# A nanobody against a RelE/ParE family toxin

## The starting interface

Our starting design is a 112-residue nanobody that sits against a loop-rich patch of a type II toxin-antitoxin system RelE/ParE family toxin from Carbonactinospora thermoautotrophica. All the structures and binding outcomes we will discuss come from computation, not measurement.

Target: MAYRIIFDPYADAVRKTLPLAAKVALRALLAALARDPTVVGRSVGGNPFHRSASFGKHGLVFYFDDMRQTITIKEIIWAK

Starting nanobody: EVQLVESGGGLVQAGGSLRLSCVASGITIRDSMMAWYRQPPGNERDWVATIARTRIAYADSVKGRFTVSRDNAKNTLYLQMNSLEPEDTATYYCWDGFHNIWGQGTLVTVSS

Co-folded model of the target and the binder:
């Protein structure tokens, strides 16, 4: 069952400014999250609702999993 | 201005209880993901409990002893801590996940 992906406005703005390689890697991560988030990422500090996952060479995403098949992307970091 | 202010910490003997409060101003916490974290002396900040809409979760070390709740009318998050142990000694922090805002912390010391 596919998960819905929603972007916080700040994360959406960052997504639009990413270099092409980062955008391609992010799209792959988002597709994996939408298919099965239980095999992607790890909890932040042990909090099961607050998660992170890496993408590409320098990318990190912080997101919320509401346990109701919605993923909210809160922060995108590309450390290049 | 937006802030979270924790209170209710203090010195308590093992087996005792405390209730921590986290009062929010400048934001509404009703539908936010709110959490408690704690930082024992000299250690990393550890997750304690989360309340997110209709879902609540606890770290295994506090399950059954701690209860997180939210009073929307007072815009306040609570942590009821029962059966306290010396290992619960830490600075406790309130976190609003949607706004990514932390409180200043309140110190809880549990003595034997």
């Amino acid at each position: 069952m596919a998960y819905r992906i929603i972007f916080d406005p700040y994360a959406d703005a960052v997504r639009k400014t990413l270099p092409l390689a980062a955008k391609v890697a992010l799209r792959a991560l988002l597709a994996a999250l939408a298919r099965d988030p239980t095999v992607v990422g790890r909890s932040v500090g042990g909090n099961p609702f607050h998660r992170s996952a890496s993408f590409g060479k320098h990318g990190l995403v912080f997101y919320f999993d509401d346990m109701r098949q919605t993923i909210t992307i809160k922060e995108i970091i590309w450390a290049k | 201005e937006v802030q979270l202010v924790e209170s209710g910490g203090g010195l308590v003997q093992a087996g005792g209880s405390l209730r921590l409060s986290c009062v929010a101003s400048g934001i509404t916490i009703r539908d936010s993901m709110m959490a408690w974290y704690r930082q024992p002396p000299g250690n990393e900040r550890d997750w304690v409990a989360t309340i997110a809409r209709t879902r609540i979760a606890y770290a295994d070390s506090v399950k059954g002893r701690f209860t997180v709740s939210r009073d929307n009318a007072k815009n306040t998050l609570y942590l009821q801590m029962n059966s306290l142990e010396p290992e619960d000694t830490a600075t406790y922090y309130c976190w609003d996940g949607f706004h990514n805002i932390w409180g200043q912390g309140t110190l809880v010391t549990v003595s034997s």

Numbering is sequential along each chain, with no antibody scheme. The nanobody's framework meets the target's loop from Gly45 to Pro48 through Trp47, while framework Tyr37 and CDR2 Thr50 hydrogen-bond to target Asn47. CDR1 and CDR2 gather around target Phe49, and CDR3 reaches the strand residues His50, Phe64 and Lys74.

Each variant carries substitutions in the nanobody and is compared with the template, the best design so far.

## Around the target's aromatic residues

We begin with p.Met33Leu/p.Arg55Phe. Met33, in CDR1, lies against target Phe49, His50 and Phe64; Arg55, in CDR2, touches Phe49 and sits near the like-charged Arg68. The pair is predicted to diminish binding. The variant finds no reliable placement, so contacts cannot tell us why, although both substitutions trade a flexible side chain for a more constrained one.

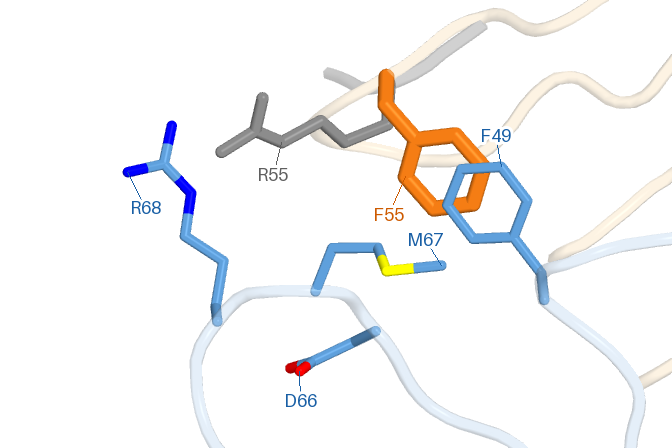
The variant with p.Arg55Phe is overlaid on the earlier design's pose, with the old side chain gray, the new one orange, and target Phe49, Asp66, Met67 and Arg68 blue. Each close-up shows one of several predicted models, with close polar atoms joined by dashes; some don't hold up in repeat predictions, and the text doesn't count them.

In p.Ala57Gln/p.Gly97Val, two small residues grow. CDR2 Ala57 rests on target Phe49, and CDR3 Gly97 grazes Phe64 and Lys74. Predicted binding diminishes sharply. With no dependable model of the complex, crowding at either site is only a guess.

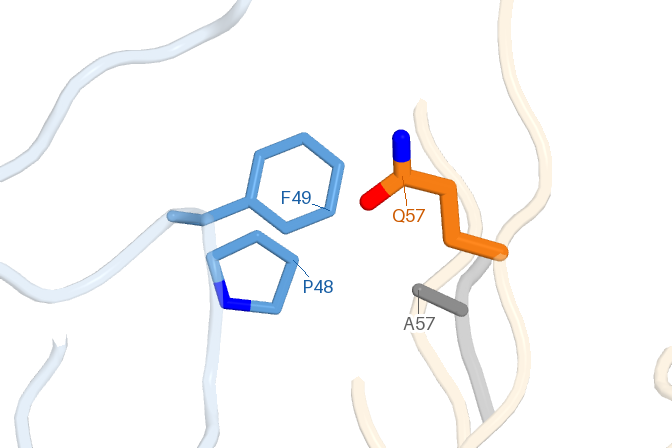
Here p.Ala57Gln appears beside target Pro48 and Phe49.

Now take p.Ser32Asp/p.Phe98Asp. CDR1 Ser32 has no lasting contact, while CDR3 Phe98 leans on target Phe64 and makes a backbone hydrogen bond to Lys74. This variant is predicted to boost binding and becomes the template. Asp32 stays clear of the target and Asp98 only brushes Phe64 and Lys74, so the contacts offer little explanation. A negative charge near the lysine may help.

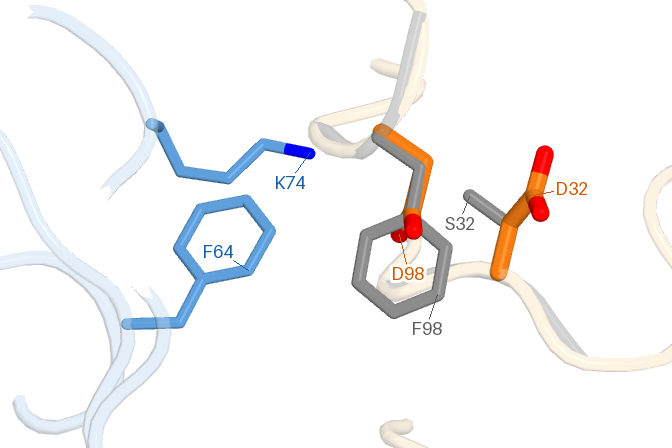
The substitutions p.Ser32Asp/p.Phe98Asp are shown with target Phe64 and Lys74.

With p.Asp98Phe/p.His99Arg, we replace that lightly touching aspartate and its CDR3 neighbor, which has no steady partner. The prediction is diminished binding. Phe98 merely skims target Phe64 and Lys74, and Arg99 engages nothing consistently. Making the loop more positive near a lysine could be the cost.

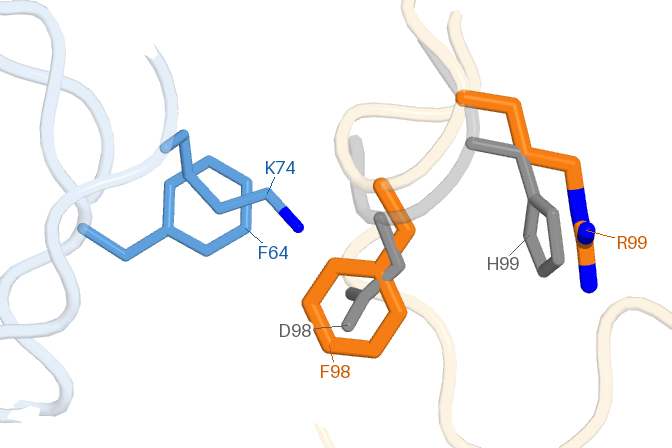
Target Phe64 and Lys74 accompany p.Asp98Phe/p.His99Arg.

Next comes p.Met33Ile/p.Asp98Asn. In this template Met33 spans target Phe49 and Phe64, and Asp98 lies at the edge of Phe64 and Lys74. Binding is expected to diminish. Ile33 retains only Phe64, while Asn98 makes a backbone hydrogen bond to Lys74. Either the shorter reach at 33 or the lost charge at 98 could outweigh that bond.

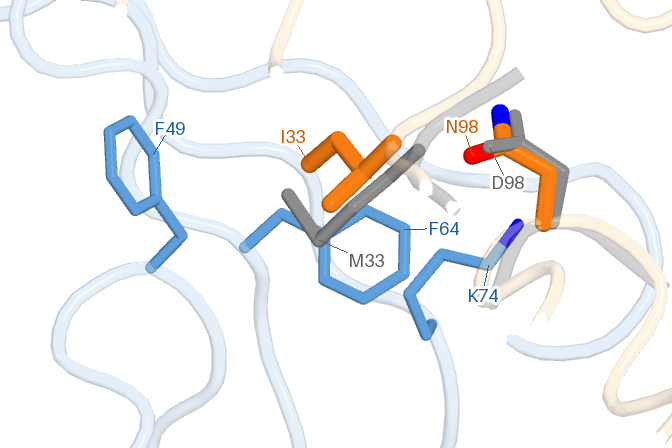
This view shows p.Met33Ile/p.Asp98Asn with target Phe49, Phe64 and Lys74.

What about p.Gly97Ala/p.Asp98Tyr, where both original residues just brush target Phe64 and Lys74? It is predicted to diminish binding greatly. Ala97 now presses on Phe64, Tyr98 hardly reaches Lys74, and the nanobody's Arg55 loses packing against target Arg68. That distant change suggests the added bulk may shift how the nanobody sits.

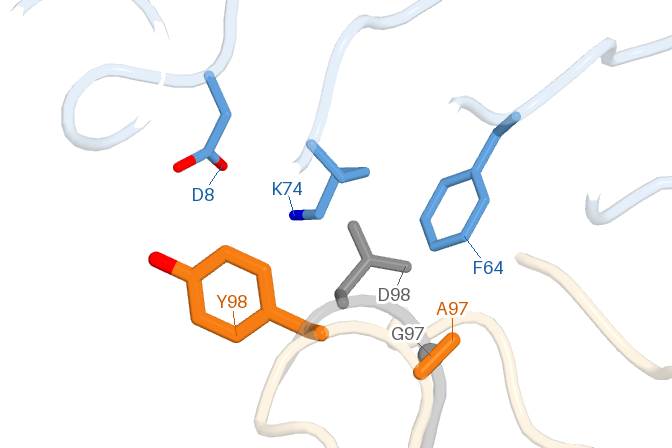
The pair p.Gly97Ala/p.Asp98Tyr is drawn with target Asp8, Phe64 and Lys74.

The variant p.Met33Phe/p.Trp95Phe changes Met33, against target Phe49 and Phe64, and CDR3 Trp95, against His50 and Phe64. Computed binding diminishes steeply, and no trustworthy pose emerges. An aromatic patch does not necessarily welcome more rings; a rigid phenylalanine may fit poorly where methionine can bend.

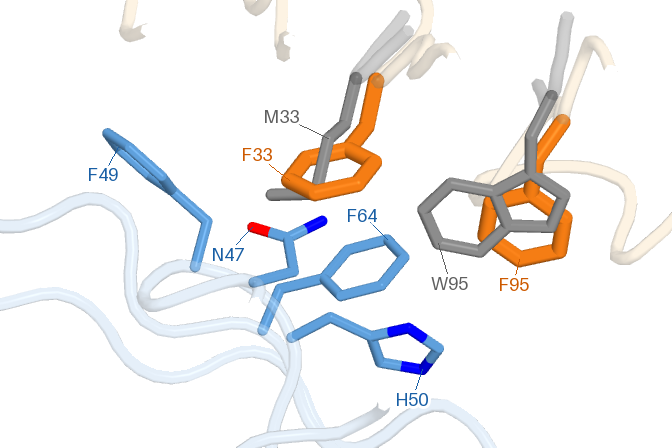
Target Asn47, Phe49, His50 and Phe64 are shown around p.Met33Phe/p.Trp95Phe.

We return to the two CDR3 residues skirting target Phe64 and Lys74 with p.Gly97Pro/p.Asp98Val. These are predicted to diminish binding severely. The complex is too uncertain to read, but proline and the beta-branched valine both restrict the backbone, perhaps excluding a shape this loop needs.

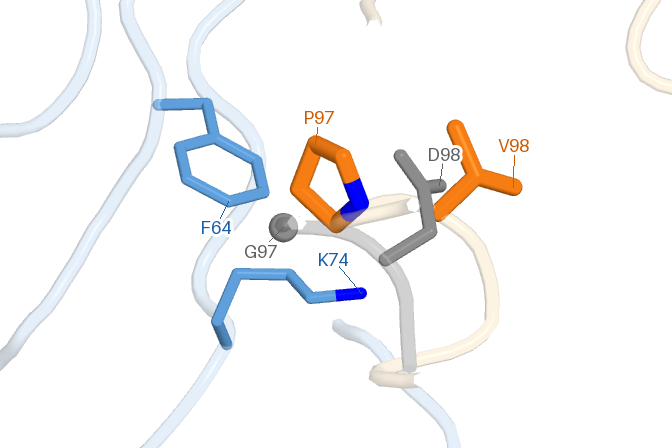
Here p.Gly97Pro/p.Asp98Val is seen with target Phe64 and Lys74.

Consider p.Met33Leu/p.Arg55Ile. Met33 bridges target Phe49 and Phe64. Arg55 here contacts Phe49 and Arg68, despite the latter's like charge, and hydrogen-bonds to the Met67 backbone. The model predicts diminished binding. Leu33 keeps only Phe64, Ile55 keeps only Phe49, and the nanobody's Ala52 comes away from Phe49. As with isoleucine at 33, a branched side chain seems unable to span both rings, though the losses at 55 may also count.

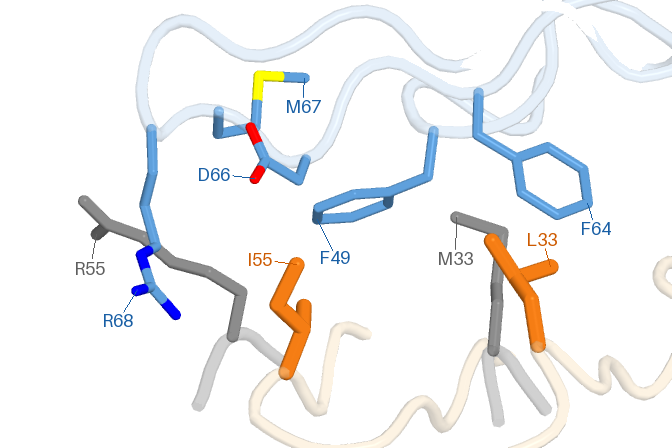
The pair p.Met33Leu/p.Arg55Ile appears with target Phe49, Phe64, Asp66, Met67 and Arg68.

In p.Ala35Val/p.Asp98Ile, both original contacts are light: CDR1 Ala35 with target Asn47, and Asp98 with Phe64 and Lys74. Binding is predicted to diminish markedly. No convincing placement remains, so we cannot separate possible crowding near Asn47 from the loss of the aspartate.

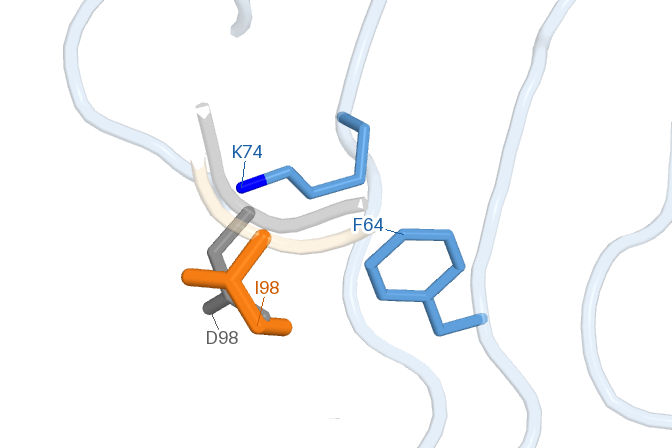
This close-up shows p.Asp98Ile beside target Phe64 and Lys74.

Then p.Asp98Thr/p.His99Arg replaces the aspartate bordering target Phe64 and Lys74, along with the unengaged histidine. Predicted binding diminishes. Thr98 forms a backbone hydrogen bond to Lys74, and Arg99 again has no regular partner. Such a bond needs no particular side chain, and it may not compensate for a more positive loop.

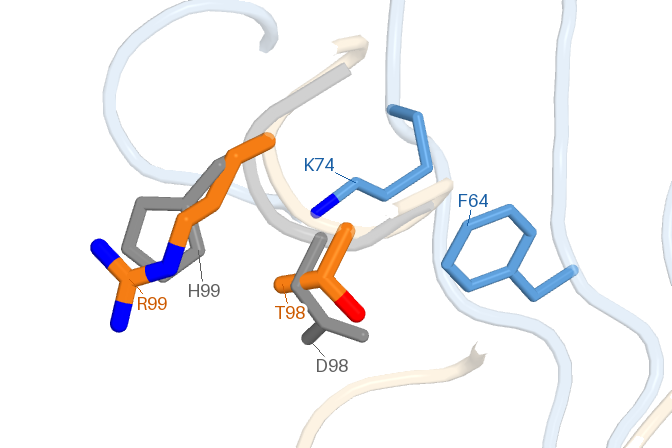
Target Phe64 and Lys74 are drawn with p.Asp98Thr/p.His99Arg.

## CDR2, the Asp66 to Arg68 loop and the neighboring strands

We move to p.Thr50Gln/p.Thr54Asp, both in CDR2. Thr50 hydrogen-bonds to target Asn47 and touches Phe49; Thr54 hydrogen-bonds to Arg68. Together the substitutions are predicted to diminish binding. Gln50 preserves its partners, Asp54 forms a salt bridge with Arg68, and framework Tyr37 and Trp47 gain packing on target Gly45 and Phe49, respectively. However, the nanobody's Ala52 and Arg55 both leave Phe49, suggesting that the longer glutamine may displace CDR2.

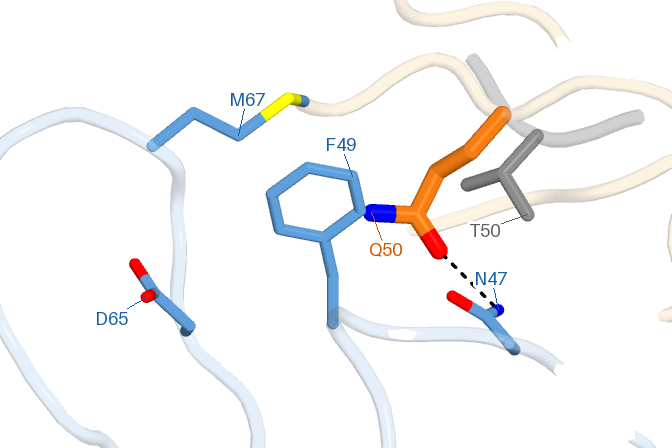
Here p.Thr50Gln is shown with target Asn47, Phe49, Asp65 and Met67.

The variant p.Ala52Arg/p.Thr54Asp replaces CDR2 Ala52, which rests on target Phe49, and again the threonine bonded to Arg68. Predicted binding is essentially unchanged, and the template stays. Arg52 forms a salt bridge with target Asp66, and Asp54 with Arg68. Charge pairs must pay for shedding water, which, with the lost Phe49 contact, could cancel their benefit.

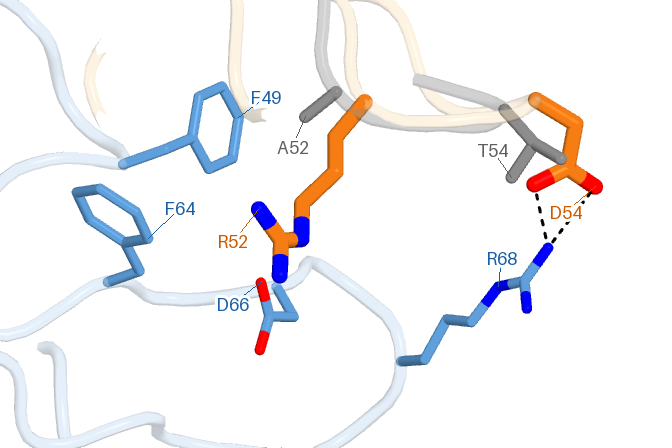
The pair p.Ala52Arg/p.Thr54Asp is drawn with target Phe49, Phe64, Asp66 and Arg68.

With p.Ala52Ile/p.Asp98Gly, we enlarge the alanine on target Phe49 and remove the side chain near Phe64 and Lys74. Binding is expected to stay about level, so neither substitution is kept. Ile52 reaches Phe49 and Asp66, Gly98 makes a backbone hydrogen bond to Lys74, and the nanobody's Arg55 loses its bond to the Met67 backbone. Gains and losses may balance, or glycine may simply be tolerated at 98.

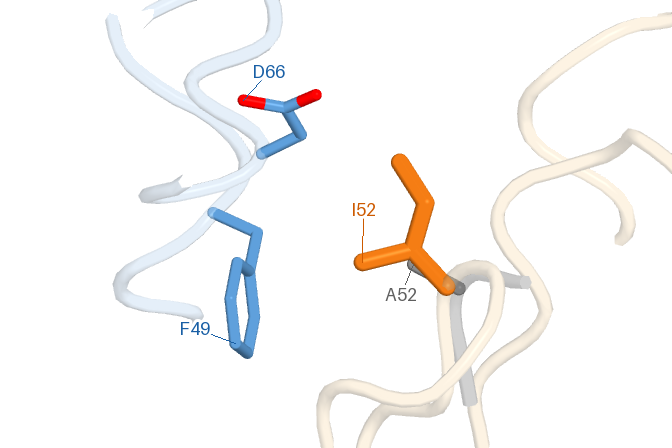
Target Phe49 and Asp66 are shown beside p.Ala52Ile.

Now p.Met33Val/p.Trp95Tyr shortens the methionine on target Phe49 and Phe64 and changes the ring on His50 and Phe64. The predicted effect is greatly diminished binding, without a credible pose. Valine probably cannot match methionine's reach, although the tyrosine's share is unknown.

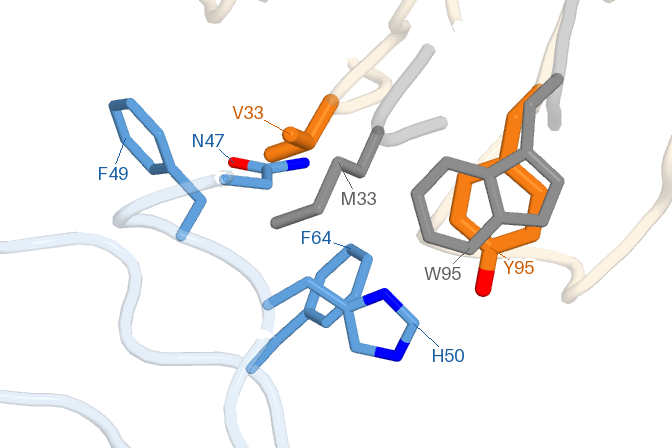
This view places p.Met33Val/p.Trp95Tyr with target Asn47, Phe49, His50 and Phe64.

In p.Ala52Asn/p.Thr54Trp, the residues replaced are again the alanine against target Phe49 and the threonine bonded to Arg68. The combination is predicted to boost binding, and we carry it forward as the template. Asn52 keeps Phe49 and adds a hydrogen bond to the Asp66 backbone, while Trp54 lies across Asp66 and Arg68. The nanobody's Arg55 no longer sits against Arg68. A broad indole suits an arginine's flat face, but the new hydrogen bond and reduced repulsion could contribute too.

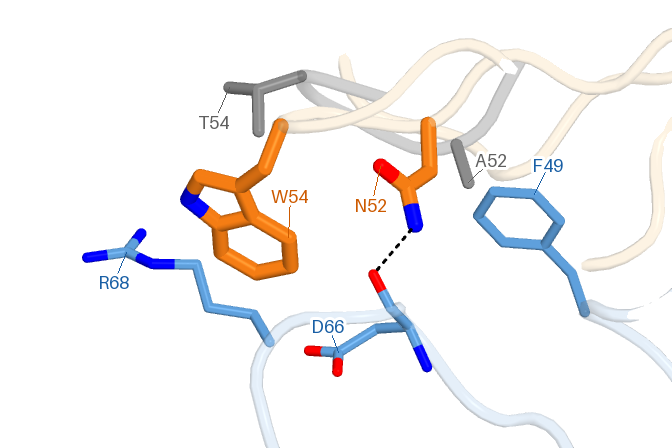
The substitutions p.Ala52Asn/p.Thr54Trp appear with target Phe49, Asp66 and Arg68.

From here, p.Trp54Glu/p.Gly97Asp puts acids in place of the tryptophan covering target Asp66 and Arg68 and the glycine grazing Phe64 and Lys74. Computed binding diminishes drastically, and the placement becomes unreliable. Losing the ring may matter, but every replacement of Gly97 so far accompanies a large predicted loss, hinting at limited room or a special backbone shape.

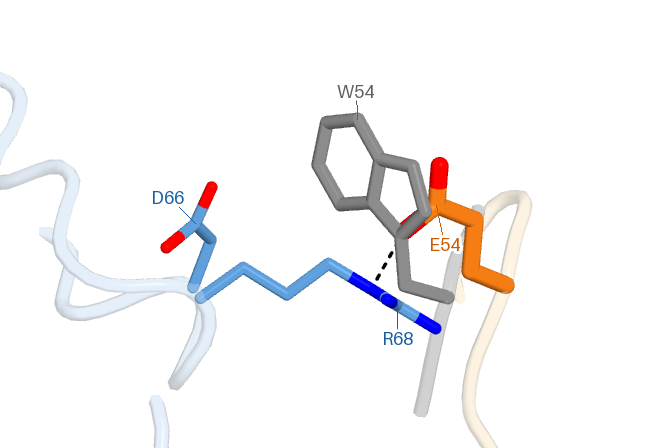
Here p.Trp54Glu is seen beside target Asp66 and Arg68.

The pair p.Arg55Gly/p.Trp95Ser removes two large side chains. Arg55 contacts target Phe49 and Met67 and bonds to the Met67 backbone; Trp95 lies against His50 and Phe64. This is predicted to boost binding, giving a new template. Gly55 only brushes Met67, and Ser95 has no stable contact. Elsewhere, the nanobody's Trp47, Thr50 and Asp98 gain packing on target Phe49, Met67 and Phe64, respectively, while Trp47 loses its backbone bond to Gly45 and Asn52 leaves Phe49. Less bulk may let the nanobody settle differently, though we cannot credit either substitution alone.

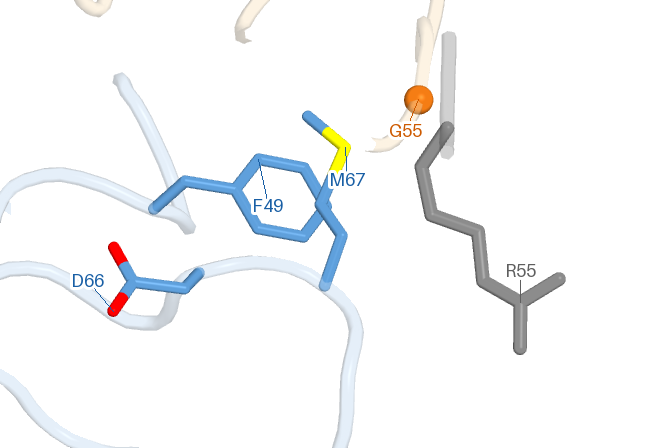
Target Phe49, Asp66 and Met67 are drawn around p.Arg55Gly.

In p.Thr50Asn/p.Gly55Ser, we change the threonine that bonds to target Asn47 and touches Phe49 and Met67, plus the glycine skimming Met67. Binding is predicted to diminish sharply. Asn50 keeps Asn47 and Phe49 but loses Met67, which Ser55 now contacts, and the nanobody's Asn52 loses its bond to the Asp66 backbone. Threonine's compact shape or glycine's freedom may be what holds CDR2 in position.

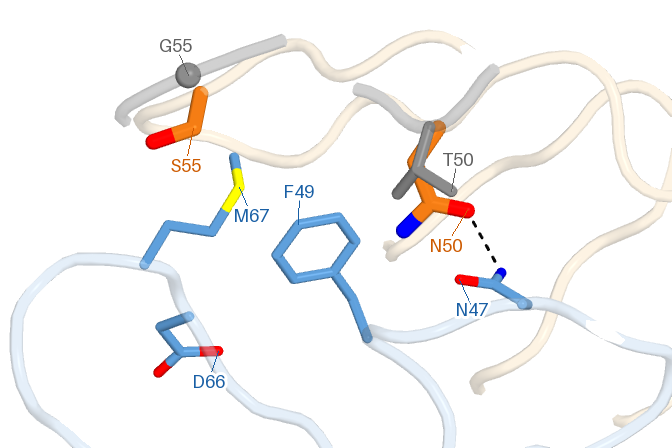
The pair p.Thr50Asn/p.Gly55Ser is shown with target Asn47, Phe49, Asp66 and Met67.

## The whole interface

The best design overall carries p.Ser32Asp/p.Ala52Asn/p.Thr54Trp/p.Arg55Gly/p.Trp95Ser/p.Phe98Asp. Together these are predicted to boost binding greatly over the start, and the interface is modelled with confidence.

Final nanobody: EVQLVESGGGLVQAGGSLRLSCVASGITIRDDMMAWYRQPPGNERDWVATINRWGIAYADSVKGRFTVSRDNAKNTLYLQMNSLEPEDTATYYCSDGDHNIWGQGTLVTVSS

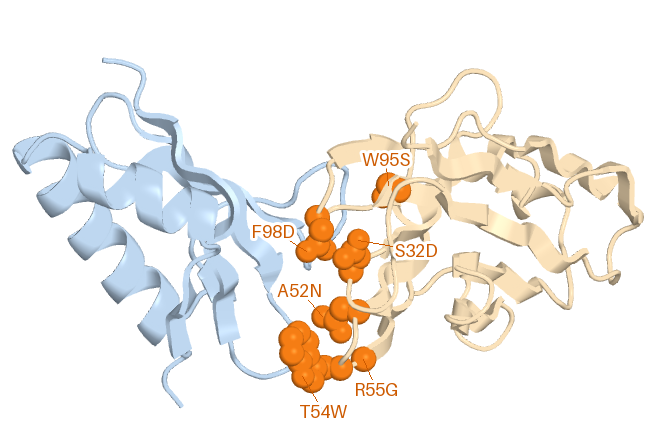
The whole final complex shows the target in pale blue, the nanobody in pale orange, and side chains that differ from the start as orange spheres.

So what does this target want? Around its Asn47 and Phe49, the predictions favor a binder with hydrogen-bonding Tyr37 and Thr50, broad packing from Trp47, and a small Ala57. They favor a flexible Met33 spanning target Phe49 and Phe64. Along the target's Asp66 to Arg68 loop, they favor Asn52 bonding to the backbone and an aromatic Trp54 covering the charged residues. In CDR3 they favor an acidic Asp98, which in the final model rests on target Phe64 and forms a salt bridge with Lys74.

They also favor leaving room, with glycine at binder positions 55 and 97 and serine at 95. They weigh against branched or aromatic residues at 33, replacing Thr50 with an amide, any tested side chain at 97, and bulky hydrophobic residues at 98. Because substitutions always come in pairs, these preferences are inferences, and extra contacts or salt bridges alone do not guarantee stronger predicted binding.